Student: The target is a thioredoxin family protein from a Thermoprotei archaeon. Its sequence, which may be one domain of the whole, is: MVKIIEIIGSEPPCPKCRATYKIVEEVVKDLGINVRVEKRSATSREVISKYGIVITPAIAIDGVLKIIGRVPTKKEVLDLLSSN
The binder is a 69-residue miniprotein, and its starting sequence is: QNLSKEEMIKEIEKYFKEAEKKLKDDPDKLYQVKEHYETIVDLIKQEDDEEKRQKIFNSFVNFVKIVIQ

Predicted complex (target, then binder):
């Protein structure tokens, strides 16, 4: 059961990062699941220390990068949150 | 490689300049490299732990190499 989804983006968010945030929020709402959704800056010390420098947007599920450098489809986000 | 903070910053600048040349037709990637360049110089200056500083430096170099291939 997924405990946390981290959305790693630019600051301020680029169009792709904004689209990614919206898709994740929609899927979480549609599923009605209790998952922690965190928006992270790609340039923060915390992200760089944990993940290194990644192409944004990126998504990590329970501390593991799953999508790097592209906007996910709604189906992809649903699959990541449903059984990982 | 045991680069000093100053040497790392100069090397980071070299990679950034190369990225500007090679990514002029890819504004999304160039923007991301520029965003990290501005941050990474500050992080290198602030990080006194040599091992952590080396990891930050290596991450930027590897990122640039990936995006300019």
């Amino acid at each position: 059961m997924v405990k946390i989804i981290e959305i790693i983006g630019s600051e301020p968010p680029c169009p792709k990062c904004r689209a990614t945030y919206k898709i994740v929020e929609e899927v979480v709402k549609d599923l009605g699941i209790n998952v922690r959704v965190e928006k992270r800056s790609a340039t923060s010390r915390e992200v760089i220390s944990k993940y290194g420098i990644v192409i944004t947007p990126a998504i990590a599920i329970d501390g593991v990068l799953k999508i790097i450098g592209r906007v996910p489809t709604k189906k992809e986000v649903l699959d990541l949150l449903s059984s990982n | 490689q045991n680069l000093s903070k100053e040497e790392m910053i100069k090397e980071i600048e070299k990679y950034f300049k190369e990225a500007e040349k090679k990514l002029k037709d890819d504004p999304d990637k160039l923007y991301q490299v520029k965003e990290h360049y501005e941050t990474i110089v500050d992080l290198i200056k602030q990080e006194d732990d040599e091992e952590k500083r080396q990891k930050i430096f290596n991450s930027f170099v590897n990122f640039v190499k990936i995006v300019i291939q």
The structures here, and the effect of every sequence change, are computed, inferred from how well a structure prediction model rates the interface; none of it is measured.

Student: The first variant is His36Leu. His36 sits in the binder's helix 2, against Ala42, Thr43 and Ile53 of the target. Is the His36Leu variant a weaker or stronger partner for the target?

Tutor: Weaker, by prediction, so the starting design remains the incumbent. The variant's modelled pose is too uncertain to read new contacts from. Leu is greasy and lacks the polar ring of His, which may matter beside a mixed patch of Ala, Thr and Ile.

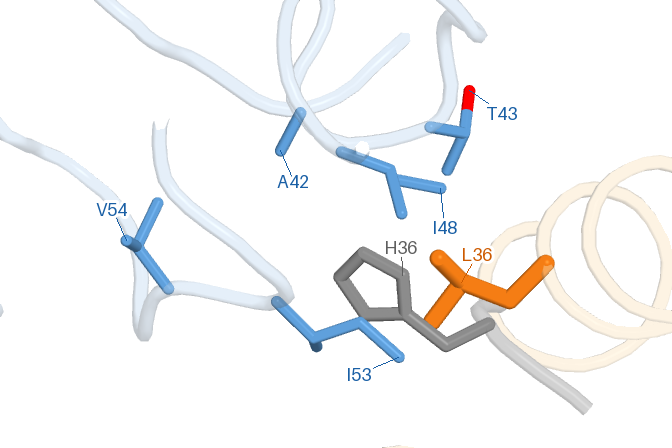
Close-up of His36Leu, with the old side chain in gray, the new one in orange and the target's Ala42, Thr43, Ile48, Ile53 and Val54 in blue. Throughout, dashed lines are the polar contacts of just the one model drawn; some don't hold up in repeat predictions, and the text doesn't count them.

Student: Next, two replacements together: Thr39Arg and Glu47Gln. Thr39, in helix 2, rests on the target's Thr43. Glu47, in the loop after that helix, forms a salt bridge with the target's Arg45. Is the pair favourable or unfavourable for binding?

Tutor: Unfavourable, the model predicts, and the incumbent stays. No dependable contacts can be given for either new residue. Gln has no charge, so it can't keep the salt bridge with Arg45, and that is a likely part of the loss. How much is due to Arg39 can't be told from this pair.

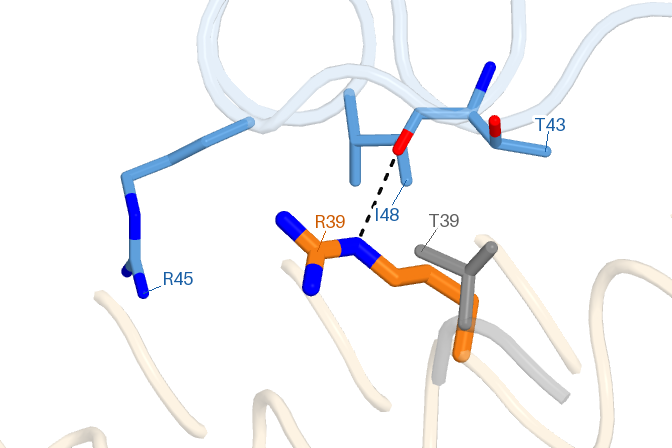
Close-up of Thr39Arg, with the target's Thr43, Arg45 and Ile48.

Student: Now Asp28Ala with Gln32Met, both in helix 2. Asp28 forms a salt bridge with the target's Lys16. Gln32 packs against the target's Thr56 and hydrogen-bonds to both its side chain and its backbone. Would this pair make the binder better?

Tutor: Probably not; it is predicted to be worse, and the incumbent is unchanged. The new pose is not settled enough to list contacts. Ala can't pair with a lysine, and Met lacks the amide group that Gln offers Thr56. Either loss could be responsible, and the pair doesn't separate them.

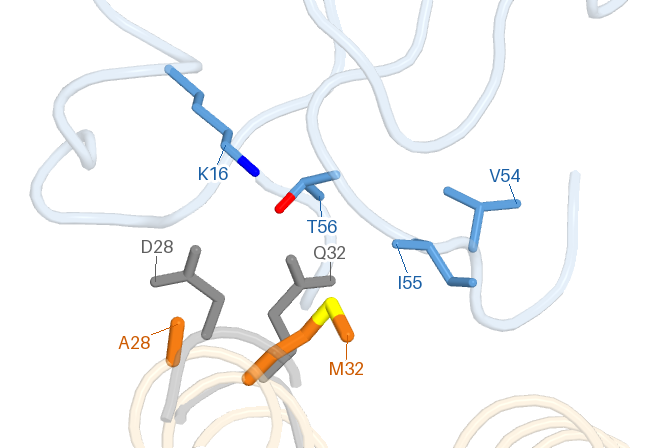
Close-up of Gln32Met and Asp28Ala, the variant laid onto the earlier design's pose, with the target's Lys16, Val54, Ile55 and Thr56.

Student: Take Glu35His, also in helix 2. Glu35 lies against the target's Thr43. Does this replacement raise binding?

Tutor: It doesn't; predicted binding is lower, and the incumbent holds its place. Where His35 would settle is unclear in the model. His brings a ring and gives up the negative charge of Glu. Either change might be at fault, but the contacts don't say which.

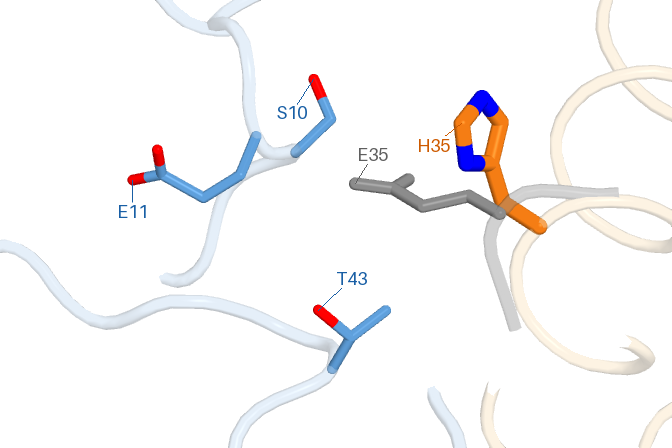
Close-up of Glu35His, with the target's Ser10, Glu11 and Thr43.

Student: Position 39 again, this time alone: Thr39Tyr. The incumbent's Thr39 still packs on the target's Thr43. Does Thr39Tyr leave binding unchanged?

Tutor: No, predicted binding goes down, and by a large margin. The incumbent stays. The model gives no reliable placement for Tyr39. Tyr is much larger than Thr, so the likeliest reason is that this spot lacks room for it.

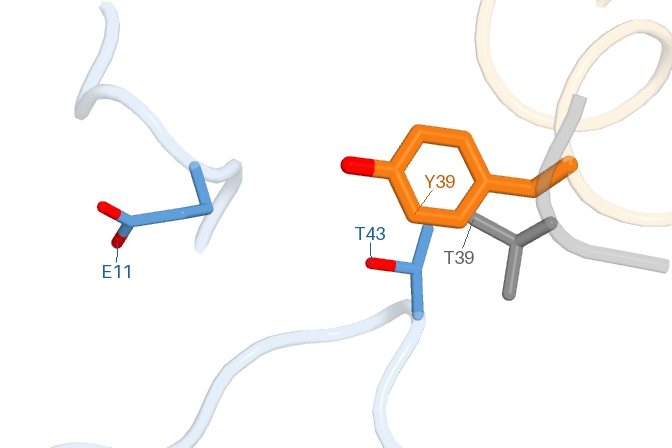
Close-up of Thr39Tyr, with the target's Glu11 and Thr43.

Student: Moving to helix 3, consider Ser59Trp. Ser59 hydrogen-bonds through its side chain to the backbone of the target's Ile53. Is this variant a weaker or stronger partner?

Tutor: Weaker, according to the prediction, and the incumbent is kept. Trp59's contacts can't be read with any confidence. Size is the plain suspect: Trp is the largest side chain, and it replaces one of the smallest.

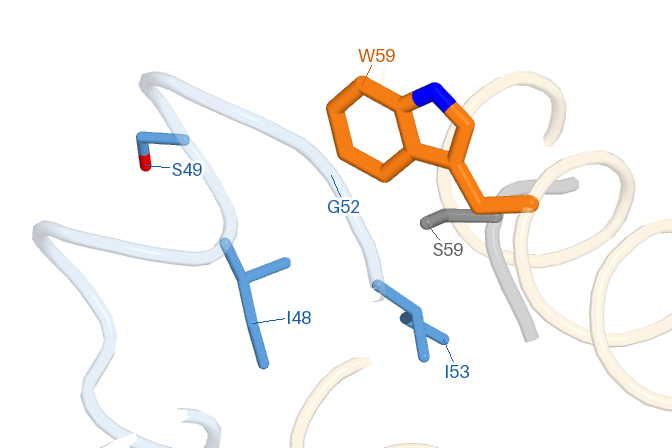
Close-up of Ser59Trp, with the target's Ile48, Ser49, Gly52 and Ile53.

Student: Back in helix 2, there is Thr39Asn. Thr39 packs on the target's Thr43 and makes no hydrogen bond there. Is Thr39Asn favourable or unfavourable for binding?

Tutor: Favourable, by prediction, and this variant becomes the incumbent. Asn39 still packs on the target's Thr43, and its side chain now also hydrogen-bonds to that residue's backbone. A small side chain with an amide group probably suits this spot because it adds a polar contact without much bulk.

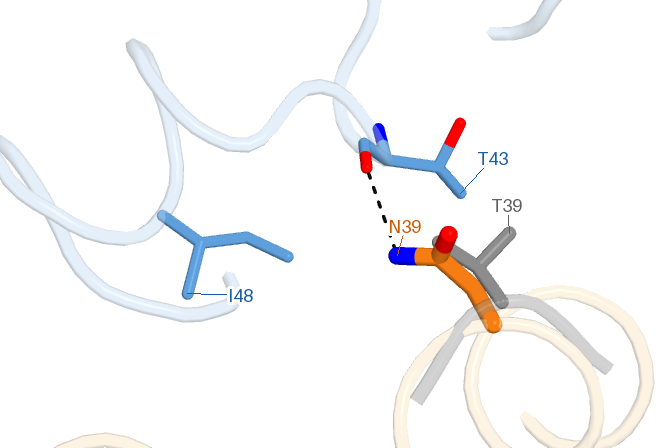
Close-up of Thr39Asn, with the target's Thr43 and Ile48.

Student: With Asn39 in place, the next variant is Val67Ile, near the end of helix 3. Val67 packs on the target's Ile55. Would it make the binder better?

Tutor: Probably, yes; predicted binding improves, and Ile67 joins Asn39 in the incumbent. The contact is the same one, with the target's Ile55. Ile is slightly larger than Val and just as greasy, so it may cover that isoleucine a little more fully.

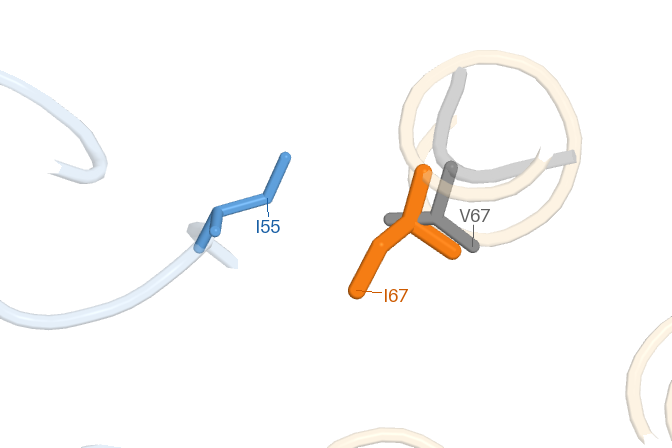
Close-up of Val67Ile, with the target's Ile55.

Student: Met8Ile is in helix 1, where Met8 has no steady contact with the target. Does it raise binding?

Tutor: It doesn't; the model expects lower binding, so the incumbent stays. Ile8 has no steady target contact either, so the interface doesn't explain the drop. An effect on the binder's own packing is possible, but nothing here shows it.

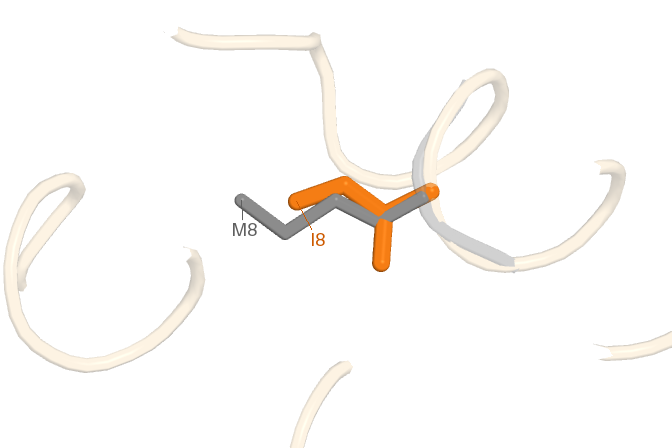
Close-up of Met8Ile, with no target residue close enough to be drawn.

Student: Then Leu43Tyr, in helix 2. Leu43 makes only slight contact with the target's Arg45 and Ile48. Does the replacement leave binding unchanged?

Tutor: Yes, about unchanged by prediction, and the incumbent is kept. Tyr43 packs more firmly on the target's Arg45, and the binder's Ile40, Ile56 and Ile66 gain contacts with the target's Ile53, Ile48 and Ile55 respectively. However, Glu47 loses its salt bridge with Arg45. The gains and the loss may roughly cancel.

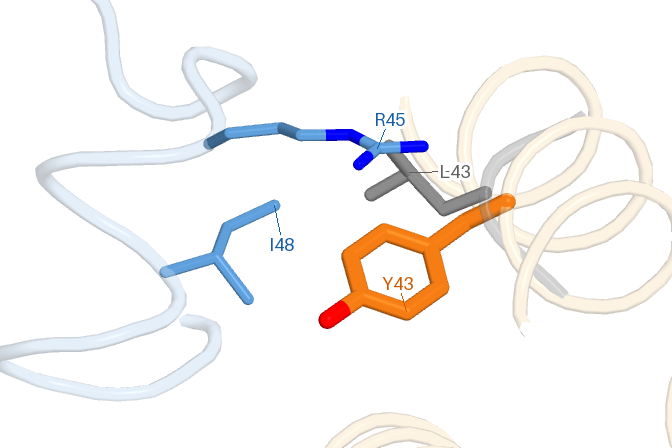
Close-up of Leu43Tyr, with the target's Arg45 and Ile48.

Student: Two helix 3 replacements come together next: Ser59Arg and Phe63Leu. Ser59 hydrogen-bonds to the backbone of the target's Ile53, while Phe63 packs across Ile53, Val54 and Ile55. Is this variant weaker or stronger?

Tutor: Weaker, and the predicted drop is large. The incumbent stands. Neither new residue has a trustworthy position in the model. Arg puts a long, charged chain where a small one sat, and Leu lacks the broad aromatic ring of Phe. Both could hurt, and the pair can't show which matters more.

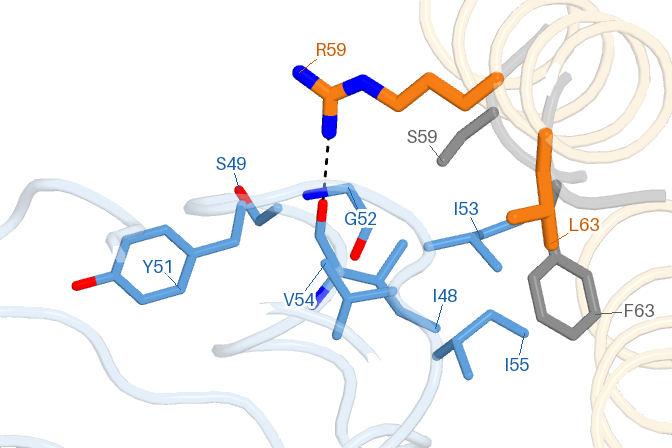
Close-up of Ser59Arg and Phe63Leu, with the target's Ile48, Ser49, Tyr51, Gly52, Ile53, Val54 and Ile55.

Student: His36 comes up again, now as His36Met. The incumbent's His36 touches the target's Ala42, Thr43 and Ile53. Is His36Met favourable or unfavourable?

Tutor: Unfavourable, the prediction says, and the incumbent is retained. Met36 keeps all three contacts, and Ile40 even gains one with the target's Ile53, so contacts alone don't explain the loss. Met, like the Leu tried earlier, lacks the polar ring of His, which remains a plausible reason.

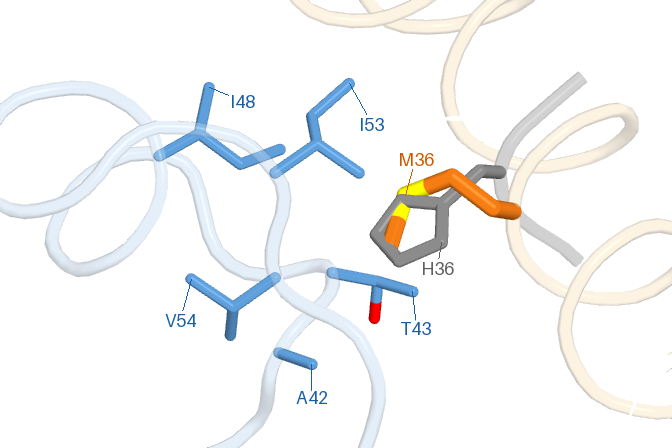
Close-up of His36Met, with the target's Ala42, Thr43, Ile48, Ile53 and Val54.

Student: Another pair: Lys29Tyr in helix 2 and Ile56Leu in helix 3. Neither Lys29 nor Ile56 has a steady contact with the target. Would the pair make the binder better?

Tutor: Probably, yes; predicted binding rises, and both replacements enter the incumbent. Tyr29 now packs on the target's Ile55, while Leu56 only grazes Arg45 and Ile48. The hydrogen bond from Ser59 to the backbone of Ile53 disappears. An aromatic ring against Ile55 is a likely source of the gain, but the two replacements weren't tried apart.

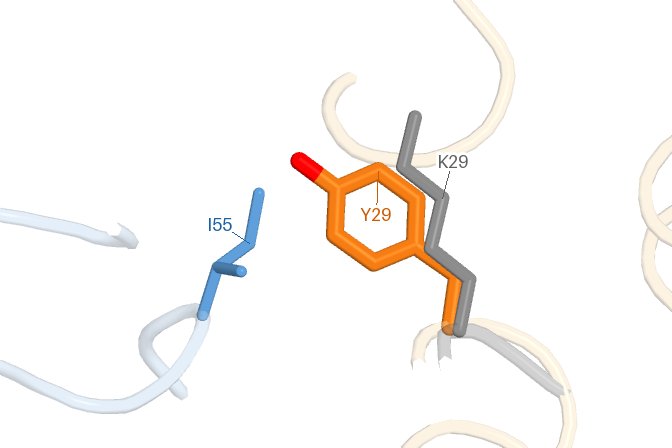
Close-up of Lys29Tyr, with the target's Ile55.

Student: On that background, Leu43Tyr returns, joined by Ser59Ala. Leu43 makes light contact with the target's Arg45 and Ile48, and Ser59 now simply packs on Ile53. Does the pair raise binding?

Tutor: It doesn't; predicted binding is flat, and the incumbent stays. Tyr43's side chain hydrogen-bonds to the backbone of the target's Thr43, its own backbone hydrogen-bonds to Arg45, and it packs on Arg45 and Ile48. Ala59 lightly touches Ile48 and Ile53. Elsewhere, Gln32 shifts its packing from Thr56 to Ile55, and His36 gains a hydrogen bond to the backbone of Val54. Asp28 loses its salt bridge with Lys16, and Phe60 its packing on Ile53. New contacts seem to be offset by lost ones.

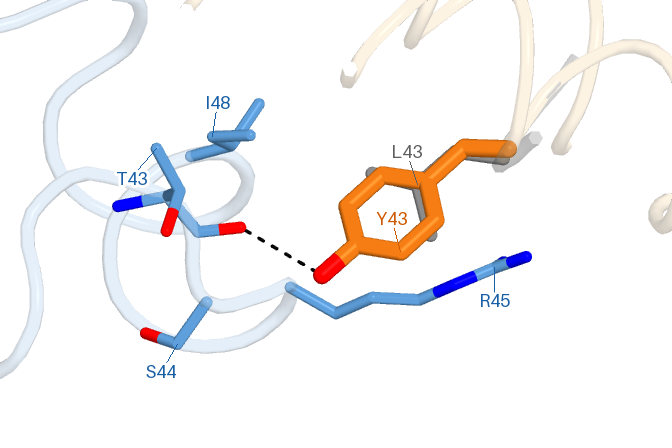
Close-up of Leu43Tyr, with the target's Thr43, Ser44, Arg45 and Ile48.

Student: Now Asn39Ala. Asn39 packs on the target's Thr43 and hydrogen-bonds to its backbone. Does this leave binding unchanged?

Tutor: No, predicted binding goes down, and the incumbent keeps Asn39. Ala39 still packs on the target's Thr43, and Leu43 gains packing on Arg45, but the hydrogen bond is gone. Ala has no polar side-chain group to replace it, which probably accounts for the loss.

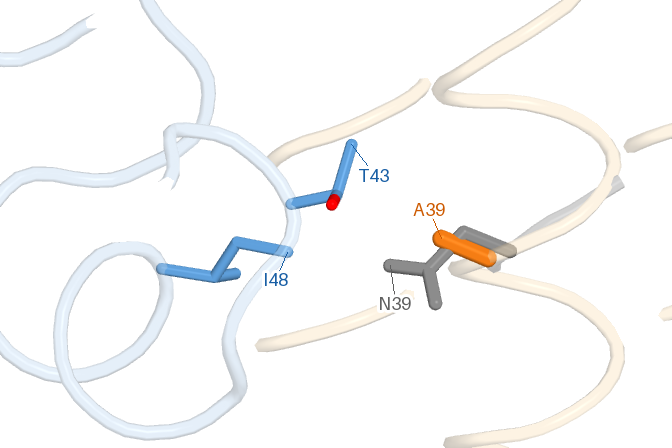
Close-up of Asn39Ala, with the target's Thr43 and Ile48.

Student: Ser59Ala can also be taken alone. Ser59 packs on the target's Ile53. Is the variant a weaker or stronger partner?

Tutor: Apparently neither; the prediction is about level, and the incumbent doesn't change. Ala59 keeps the packing on Ile53. Ser59 had no hydrogen bond to the target in this incumbent, so removing its hydroxyl probably costs little.

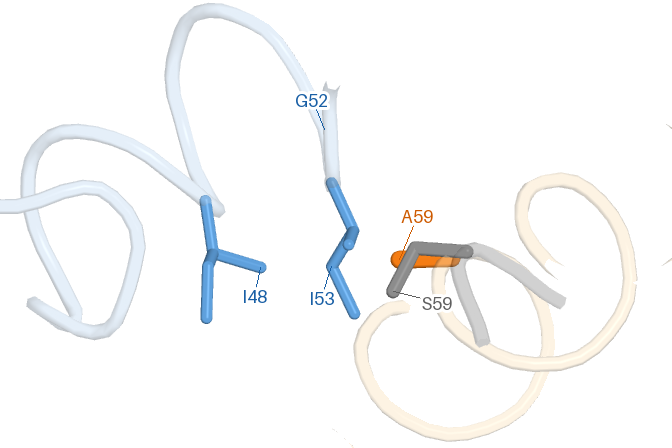
Close-up of Ser59Ala, with the target's Ile48, Gly52 and Ile53.

Student: And Leu43Tyr alone, on the current incumbent, where Leu43 lightly touches the target's Arg45 and Ile48? Favourable or unfavourable?

Tutor: Neither; it looks neutral by prediction, and the incumbent stays. Tyr43 hydrogen-bonds to the backbone of the target's Thr43 and Arg45 and packs on Ser44, Arg45 and Ile48. Ser59 also regains its hydrogen bond to the backbone of Ile53. Why so many added contacts bring no predicted gain isn't clear from the model.

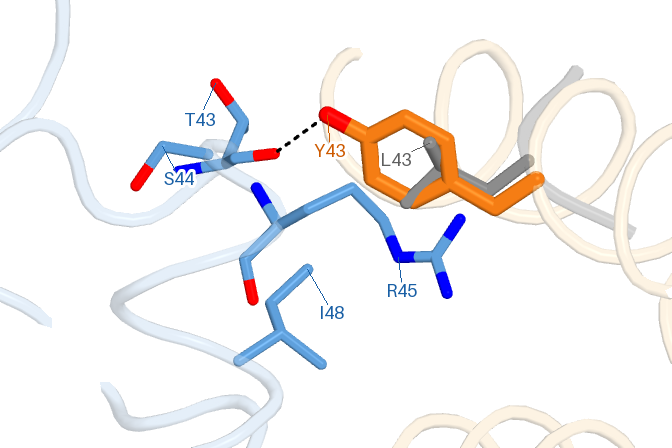
Close-up of Leu43Tyr, with the target's Thr43, Ser44, Arg45 and Ile48.

Student: Which design is the overall best, then?

Tutor: The one carrying Thr39Asn, Val67Ile, Lys29Tyr and Ile56Leu. It is predicted to bind far better than the start, through a confidently modelled interface. Its sequence is: QNLSKEEMIKEIEKYFKEAEKKLKDDPDYLYQVKEHYENIVDLIKQEDDEEKRQKLFNSFVNFVKIIIQ

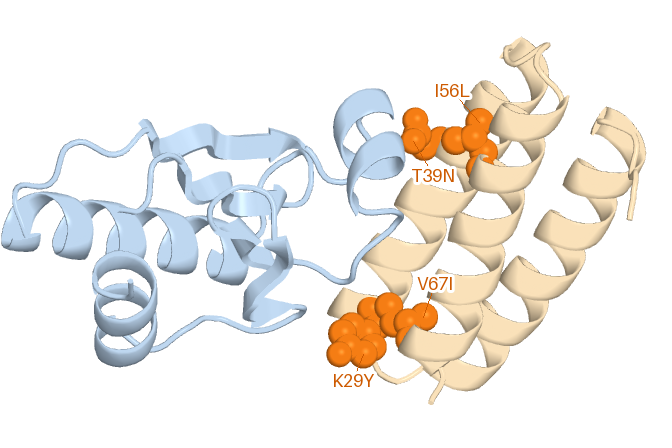
The whole final complex, with the target in pale blue, the binder in pale orange and the side chains that differ from the start as orange spheres.

Student: What does this target want from a binder?

Tutor: The predictions favor a greasy, partly aromatic face over the target's Ile53, Val54 and Ile55. Phe60, Phe63, Ile67 and probably Tyr29 supply it. Trimming Phe63 to Leu looks risky, though it was tried only alongside Ser59Arg.

Around that face, polar residues need to match their partners. Position 39 wants a small side chain with an amide group: Asn does better than Thr or Ala, and Tyr does far worse. Position 36 favors His over Leu or Met, and position 35 favors Glu over His. Acidic Asp28 and Glu47 suit the target's Lys16 and Arg45, and Gln32 suits Thr56, but these three were changed only in pairs, so their separate worth is uncertain.

Position 59 should stay small: Ser and Ala look equal, while Trp is worse. Position 43 accepts Leu or Tyr without a predicted difference. The things to avoid are bulk at 39 and 59, loss of the polar ring at 36, and loss of charge opposite Lys16 or Arg45. Met8 is also best left alone, even though it doesn't touch the target.